# An antibody Fv against a YHS domain protein

The starting design is an antibody Fv modelled against a YHS domain-containing protein from the PVC group. Structures and outcomes are computed, not measured: each substitution's effect is inferred from how a model rates the predicted interface.

Target: MKKRLLIGMMMIAATAVFAEPQTTCPVMKGNKVNPKLYVDADGYRIYVCCGGCKKTIKADPKKYIEQMKAEGVELEKAPETKGDNTSAEKE

Starting design: VH: DVKLQESGGGLVQPGGSLKLSCAASGFTFSSYHMSWVRQTPEKRLEWVAYISHGGTVTYYPDTVKGRFTISRDNAKNTLYLQMNSLKEDTAMYYCAREILTDQGLYIMDVWGAGTTVTVSS VL: DIQMTQSPSSLSASLGGKVTITCKASQDLMRLLAWYQHKPGKGPRLLIHYASTLQPGIPSRFSGSGSGRDYSFSISNLEPEDIATYYCLQYFNDDTFGGGTKLEIK

This is the structural model for those sequences.
Amino acid sequence: MKKRLLIGMMMIAATAVFAEPQTTCPVMKGNKVNPKLYVDADGYRIYVCCGGCKKTIKADPKKYIEQMKAEGVELEKAPETKGDNTSAEKE
Amino acid sequence: DVKLQESGGGLVQPGGSLKLSCAASGFTFSSYHMSWVRQTPEKRLEWVAYISHGGTVTYYPDTVKGRFTISRDNAKNTLYLQMNSLKEDTAMYYCAREILTDQGLYIMDVWGAGTTVTVSS
Amino acid sequence: DIQMTQSPSSLSASLGGKVTITCKASQDLMRLLAWYQHKPGKGPRLLIHYASTLQPGIPSRFSGSGSGRDYSFSISNLEPEDIATYYCLQYFNDDTFGGGTKLEIK
């Protein structure tokens, strides 16, 4: 009888461990993200809910990355850009 | 008192260039994002440039992109707008300070009195 | 591109009266709309942000409301210093102003 509860807990934990996309905007807190609106900064992809939110994050990306990590959000890694390997750190 | 004062406006021929300045006082200039907005002869307000507090992020509407360059000198408390290839750009130009709102976005709160640019044929 | 339609373009009202100005956006702004007062020879003055939040020092006879695409701005108990042009601004994306409303007191 306990196997379904353990499977349910394992499914929840597995979902959290495999880092689902963030669900809310770090700028306008509580607002659902738009998956087409994001900023790639400091190696992370940060989803937002409006165009003004992109501007806000770009102006100080470390602030929002630290805030999201402190809130327990599993940040999505930004896709690697197709480019010269010698310039991979220049972003 | 928070104060912004634009300068450098004047008469310029089509295709010409002009650089505007905005002197800031009464606040820590280097902590604030800044914008330029213009008012056309038809009394329409148009945002034309944005720069982040550190000067590393800029945005422009398509109408001026590639022709206008916003910059700042935080040591001199001065904002600039370099305008090149002038055409339908006759307007009163305002600089504005952006403040953080409770919703996490920025809005222009304090504006200067403006400087006039006239592009004459 | 977000289009802002502000109405009316001009109006005339009596001292002590009330006026209402509207702005309609081409899309949902999530209440990211501000109202500005502009007098000749001065820079615009921020009155309201987030559709209805009054700036410090602005008299309570100024008010704003709305959500989605439809927003209103009102001035009650009109005073002579309210003679100005009023603009809405959307700041959801790439700041766009409404066309303005010139207010006269008759």

H: and L: mark the binder's heavy and light chains, each numbered sequentially; unprefixed residues belong to the target.

CDR-H2 lies against a target helix, with H:Y50 and H:Y59 on K55 and H:V57 on K58. From CDR-H3, H:L105 covers V27, M28, C50, G52 and C53. In CDR-L1, L:M30 meets N31 and C49, and L:L32 meets M28 and C50. In CDR-L3, L:N93 rests on G51, while L:F92 lies against C50 and forms backbone hydrogen bonds with G51 and G52.

Each step modifies the incumbent, the best design so far.

## CDR-H2 and the light-chain loops

Problem 1. H:H33 grazes A59, H:V57 rests on K58, H:Y59 on K55, and L:F92 on C50. What does H:H33Q + H:V57T + H:Y59Q + L:F92W do?

Solution. Predicted binding is improved, and this becomes the incumbent. L:W92 keeps the backbone bonds and C50 contact while reaching L37. H:Q33 brushes K55 and A59, H:T57 only grazes K58, and H:Q59 has no lasting contact. The pose shifts, bringing H:Y106 onto K55 and taking H:L105 off V27 and C50. The larger indole plausibly buries more nonpolar surface, but no substitution is isolated.

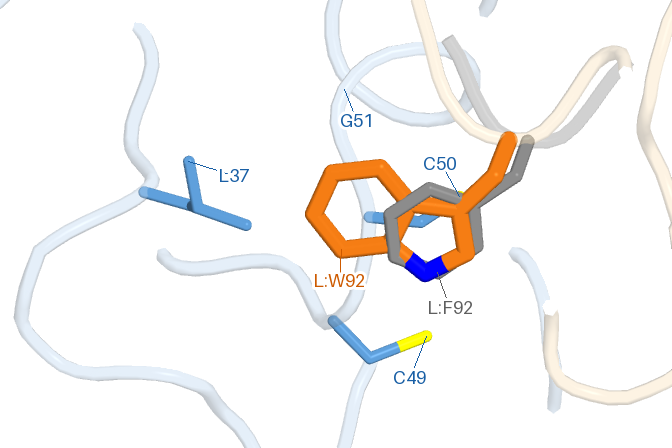
L:F92W beside target L37, C49, C50 and G51, with the old side chain gray, the new one orange and target residues blue. The close-ups each come from a single predicted structure, whose polar contacts are dashed; some don't hold up in repeat predictions, and the text doesn't count them.

Problem 2. H:T56 and L:D95 make no steady contact, and H:Q103 skims V27 and M28. How does H:T56N + H:Q103I + L:D95P fare?

Solution. It scores above the incumbent and replaces it. H:N56 and L:P95 stay off the target, H:I103 still only skims it, and L:N93 loosens from G51. These contacts do not explain the gain, though proline might stiffen CDR-L3.

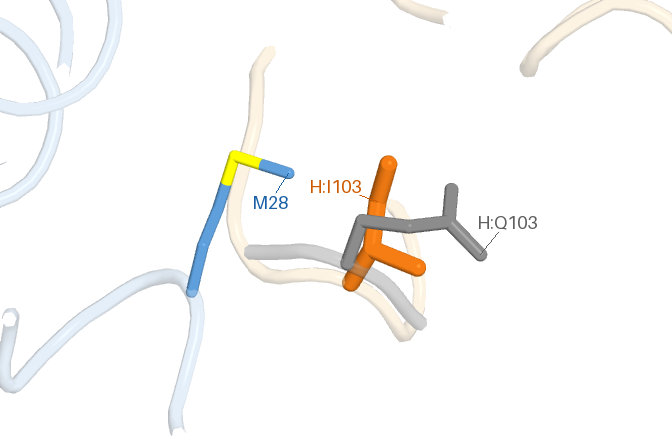
H:Q103I near target M28.

Problem 3. L:L32 sits against M28 and C50, L:Y50 brushes M28, and L:N93 brushes G51 and G52. What follows from L:L32N + L:Y50S + L:N93D?

Solution. Predicted binding is reduced. L:N32 merely grazes M28, L:S50 loses contact, and L:D93 remains peripheral. L:M30 leaves M28 and C49, and H:L105 trades M28 for C50, although H:I103 settles on M28 and H:T57 on K58. Small polar side chains probably cover this sulfur-rich, nonpolar patch poorly.

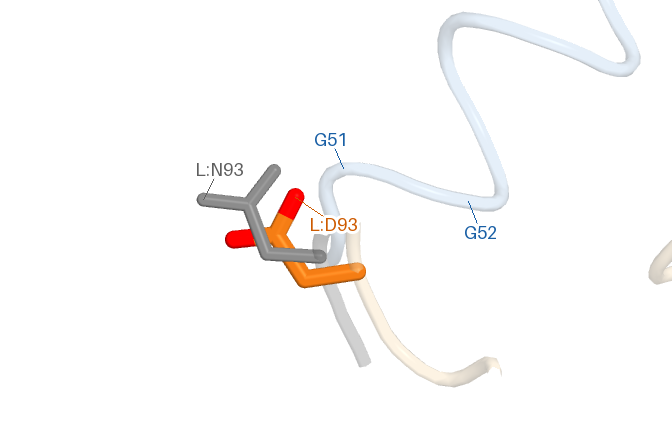
L:N93D beside target G51 and G52.

## Around target K55

Problem 4. H:Y50 lies against K55. What is the effect of H:Y50N?

Solution. The substitution is predicted to be strongly deleterious, and no reliable pose emerges. An aromatic ring can support lysine's long hydrocarbon stem and attract its charge; asparagine is probably too short and polar to do the same.

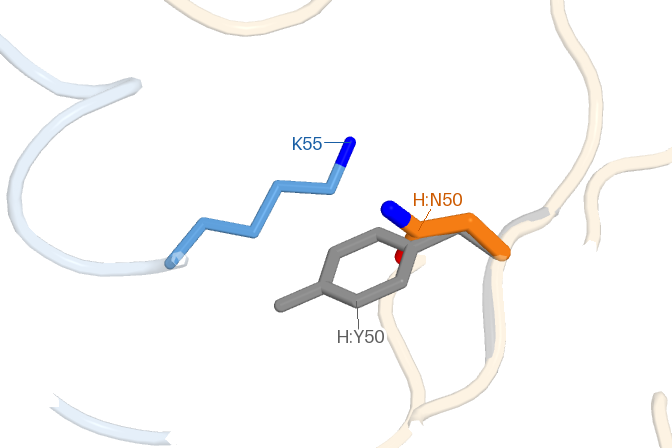
H:Y50N overlaid on the incumbent's pose, with target K55.

Problem 5. H:Y50 contacts K55; H:L105 covers M28, G52 and C53; H:Y106 meets K55 and T56; and L:L32 meets M28 and C50. How does H:Y50L + H:L105M + H:Y106S + L:L32H compare?

Solution. It scores far below the incumbent and cannot be placed confidently. Losing both tyrosines around K55 is a likely cause, consistent with step 4, but the other substitutions may contribute.

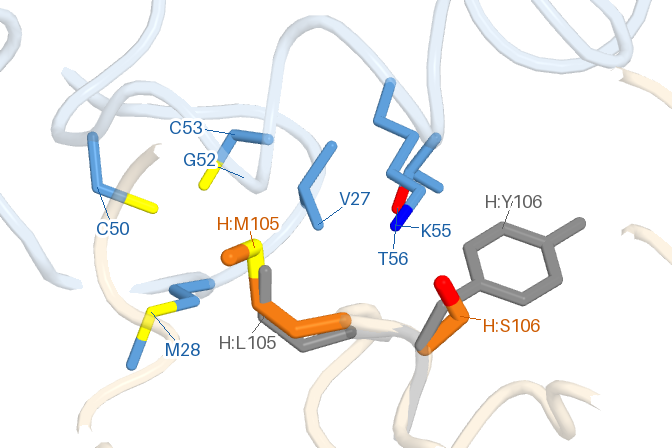
H:L105M and H:Y106S overlaid on the incumbent's pose, with target V27, M28, C50, G52, C53, K55 and T56.

Problem 6. H:E98 forms a salt bridge with K55, and the H:G104 backbone hydrogen-bonds to T56. L:L32 touches M28 and C50, while L:W92 touches L37 and C50 and bonds to G51 and G52. What about H:E98D + H:G104I + L:L32W + L:W92L?

Solution. Predicted binding is greatly reduced, with no dependable pose. Aspartate may fall short of K55, isoleucine may distort the loop, and the light-chain pair redistributes bulk around C50. These possibilities cannot be separated.

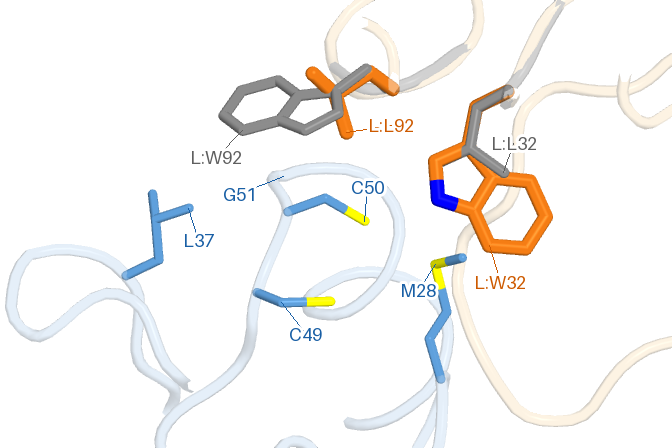
L:W92L and L:L32W overlaid on the incumbent's pose, with target M28, L37, C49, C50 and G51.

## The M28 patch and the adjoining helix

Problem 7. L:M30 spans M28, N31 and C49. What does L:M30I do?

Solution. It is predicted to be harmful. L:I30 retains only M28. Both side chains are hydrophobic, so shape probably matters: branched isoleucine lacks methionine's flexible reach.

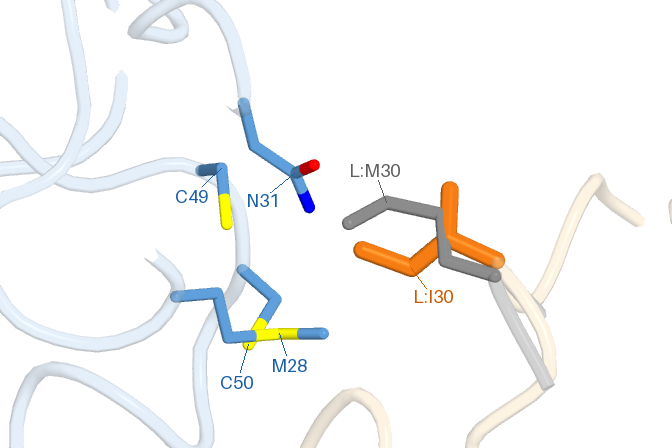
L:M30I with target M28, N31, C49 and C50.

Problem 8. H:T57 grazes K58, H:G104 bonds to T56, and H:Y106 rests on K55 and T56. Where does H:T57N + H:G104S + H:Y106K rank?

Solution. The variant scores far below the incumbent, and its placement is uncertain. Lysine would put a positive charge beside K55, while serine may disfavor a backbone shape that glycine allows. Neither effect is isolated.

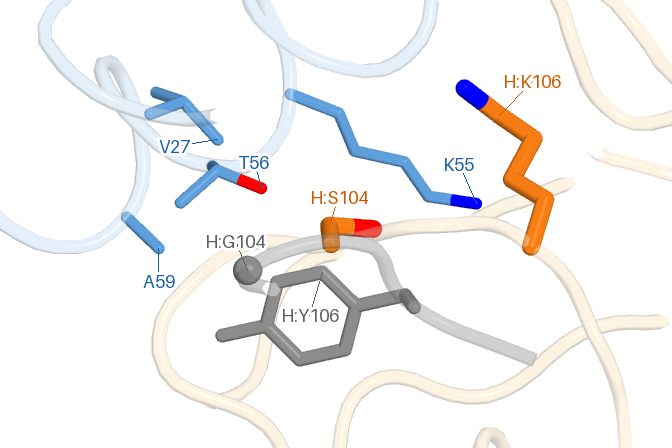
H:Y106K and H:G104S overlaid on the incumbent's pose, with target V27, K55, T56 and A59.

Problem 9. H:Q33 brushes K55 and A59, and L:Y91 brushes G52. H:L105 covers M28, G52 and C53, and H:Y106 covers K55 and T56. What comes of H:Q33F + H:L105R + H:Y106L + L:Y91H?

Solution. The combination is predicted to be deleterious. H:F33 presses on K55 and A59, and H:R105 adds V27, but H:L106 loses T56 and L:H91 makes no steady contact. The added packing may not repay burying arginine's charge or removing the tyrosine rings.

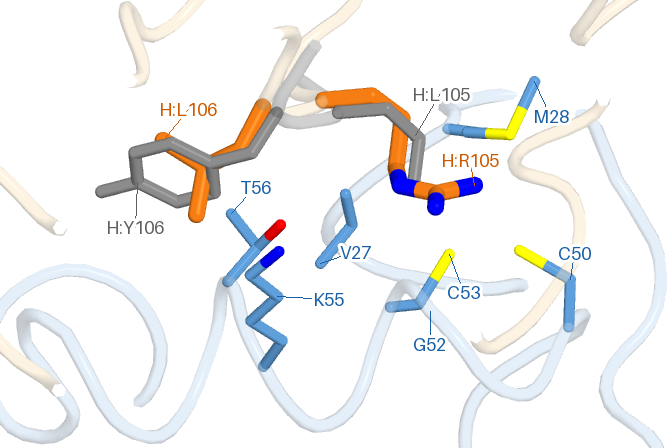
H:L105R and H:Y106L with target V27, M28, C50, G52, C53, K55 and T56.

Problem 10. H:E98 pairs with K55. What happens with H:E98K?

Solution. Predicted binding is sharply reduced, and the model finds no convincing pose. Reversing the charge presumably replaces the salt bridge with repulsion.

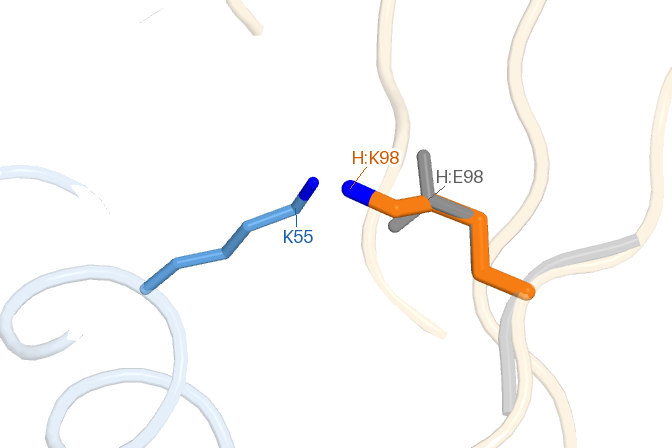
H:E98K overlaid on the incumbent's pose, with target K55.

Problem 11. L:L32 lies against M28 and C50. How does L:L32K fare?

Solution. It scores below the incumbent. L:K32 keeps both contacts, H:L105 gains C50 and L:Y50 settles on M28, but L:M30 loses M28 and C49. Lysine's stem can mimic leucine, yet its charge probably suits the patch poorly and may unsettle its neighbor.

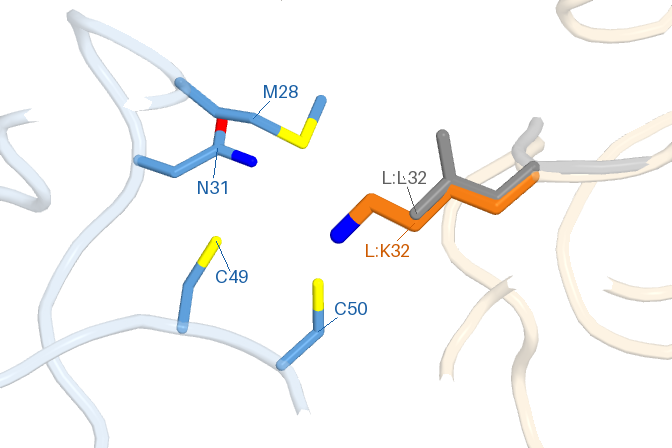
L:L32K with target M28, N31, C49 and C50.

## CDR-H3 and its surroundings

Problem 12. H:Q33 grazes K55 and A59, H:I103 skims V27 and M28, and L:W92 rests on L37 and C50. What does restoring their starting residues with H:Q33H + H:I103Q + L:W92F do?

Solution. This is predicted to be very harmful. L:F92 keeps the backbone bonds and C50 but loses L37, H:H33 grazes only A59, and L:L32 comes off C50. H:Q103 skims the same residues as before. Thinner coverage around L37 and C50 is a plausible cause.

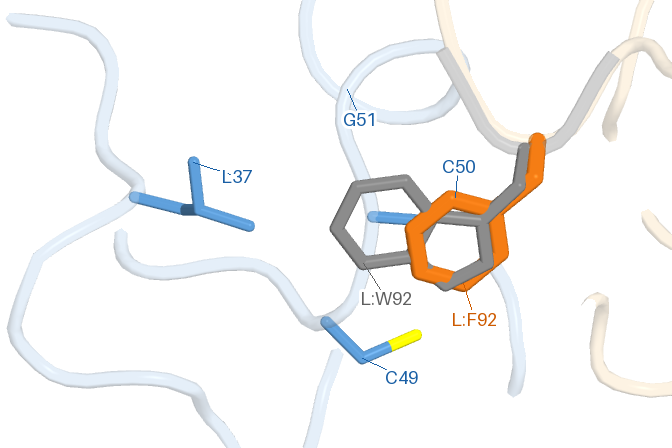
L:W92F with target L37, C49, C50 and G51.

Problem 13. H:I103 lightly touches V27 and M28. What does H:I103Q do alone?

Solution. It is predicted to be beneficial and becomes the incumbent. H:Q103 makes the same light contacts, so they offer no explanation; a polar residue may simply suit this edge position. The result points to H:Q33H, L:W92F or both for step 12's loss, and to H:T56N, L:D95P or both for step 2's gain.

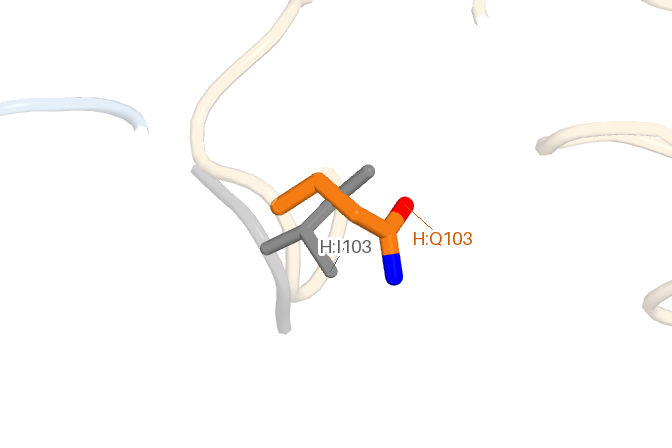
H:I103Q, with no target residue near enough to be drawn.

Problem 14. H:E98 still forms its salt bridge with K55. What is the effect of H:E98Q?

Solution. Predicted binding is greatly reduced, leaving no trustworthy pose. Glutamine preserves glutamate's size but lacks its charge. Together with step 10, this suggests that the negative charge itself matters.

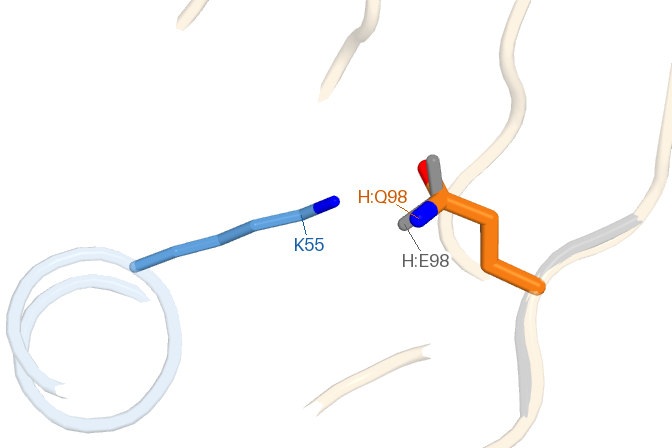
H:E98Q overlaid on the incumbent's pose, with target K55.

Problem 15. H:L100 grazes T56, H:G104 bonds to it, and L:L32 rests on M28. How does H:L100P + H:G104W + L:L32F compare?

Solution. It scores far below the incumbent, without a reliable pose. Proline and tryptophan could both reshape CDR-H3, and phenylalanine could crowd M28. Every variant replacing H:G104 loses its pose, though each carries other substitutions.

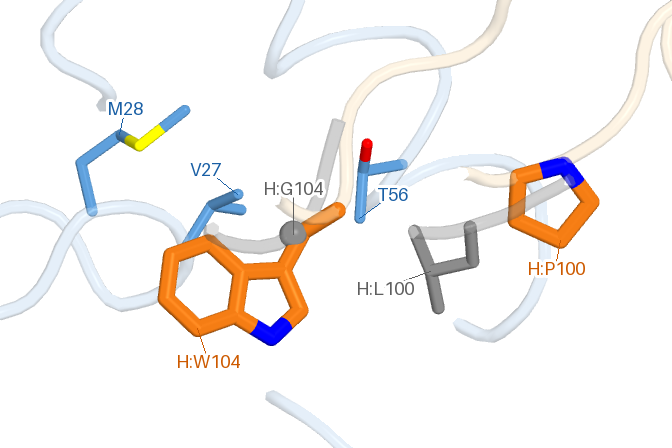
H:G104W and H:L100P overlaid on the incumbent's pose, with target V27, M28 and T56.

## What this target wants

The best design comes from step 13 and carries H:H33Q + H:T56N + H:V57T + H:Y59Q + L:F92W + L:D95P. It scores far above the start, with a moderately confident predicted interface.

Final design: VH: DVKLQESGGGLVQPGGSLKLSCAASGFTFSSYQMSWVRQTPEKRLEWVAYISHGGNTTQYPDTVKGRFTISRDNAKNTLYLQMNSLKEDTAMYYCAREILTDQGLYIMDVWGAGTTVTVSS VL: DIQMTQSPSSLSASLGGKVTITCKASQDLMRLLAWYQHKPGKGPRLLIHYASTLQPGIPSRFSGSGSGRDYSFSISNLEPEDIATYYCLQYWNDPTFGGGTKLEIK

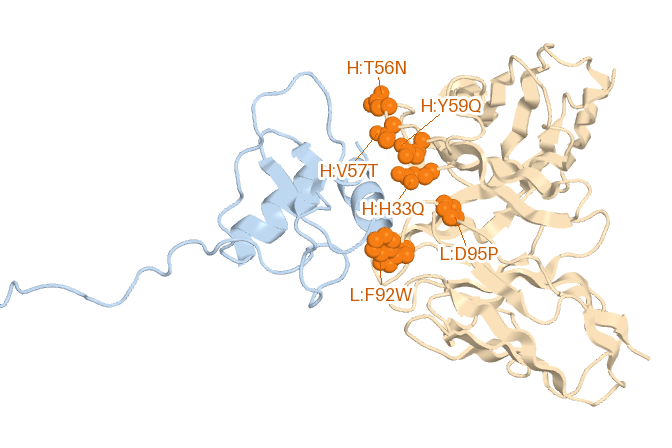
The final complex, with the target pale blue, the binder pale orange and side chains that differ from the start as orange spheres.

The predictions favor surrounding K55 with a glutamate at H:98 and a tyrosine at H:50, both supported by single substitutions. Evidence from combinations also favors H:Y106 against K55, T56 and A59, and glycine at H:104 for the backbone bond to T56.

Around M28 and the cysteines, they favor nonpolar side chains: flexible methionine at L:30, leucine at L:32 and, less directly, leucine at H:105. Tryptophan appears to suit L:92, reaching L37 and C50 while its backbone bonds to G51 and G52. Glutamine is preferred to isoleucine at the peripheral H:103. L:D94 forms a salt bridge with K90, although its contribution is untested.

The predictions argue against neutralizing or reversing H:E98, stripping aromatic rings from around K55, shortening L:M30 to a branched residue, or placing positive charge on the M28 patch.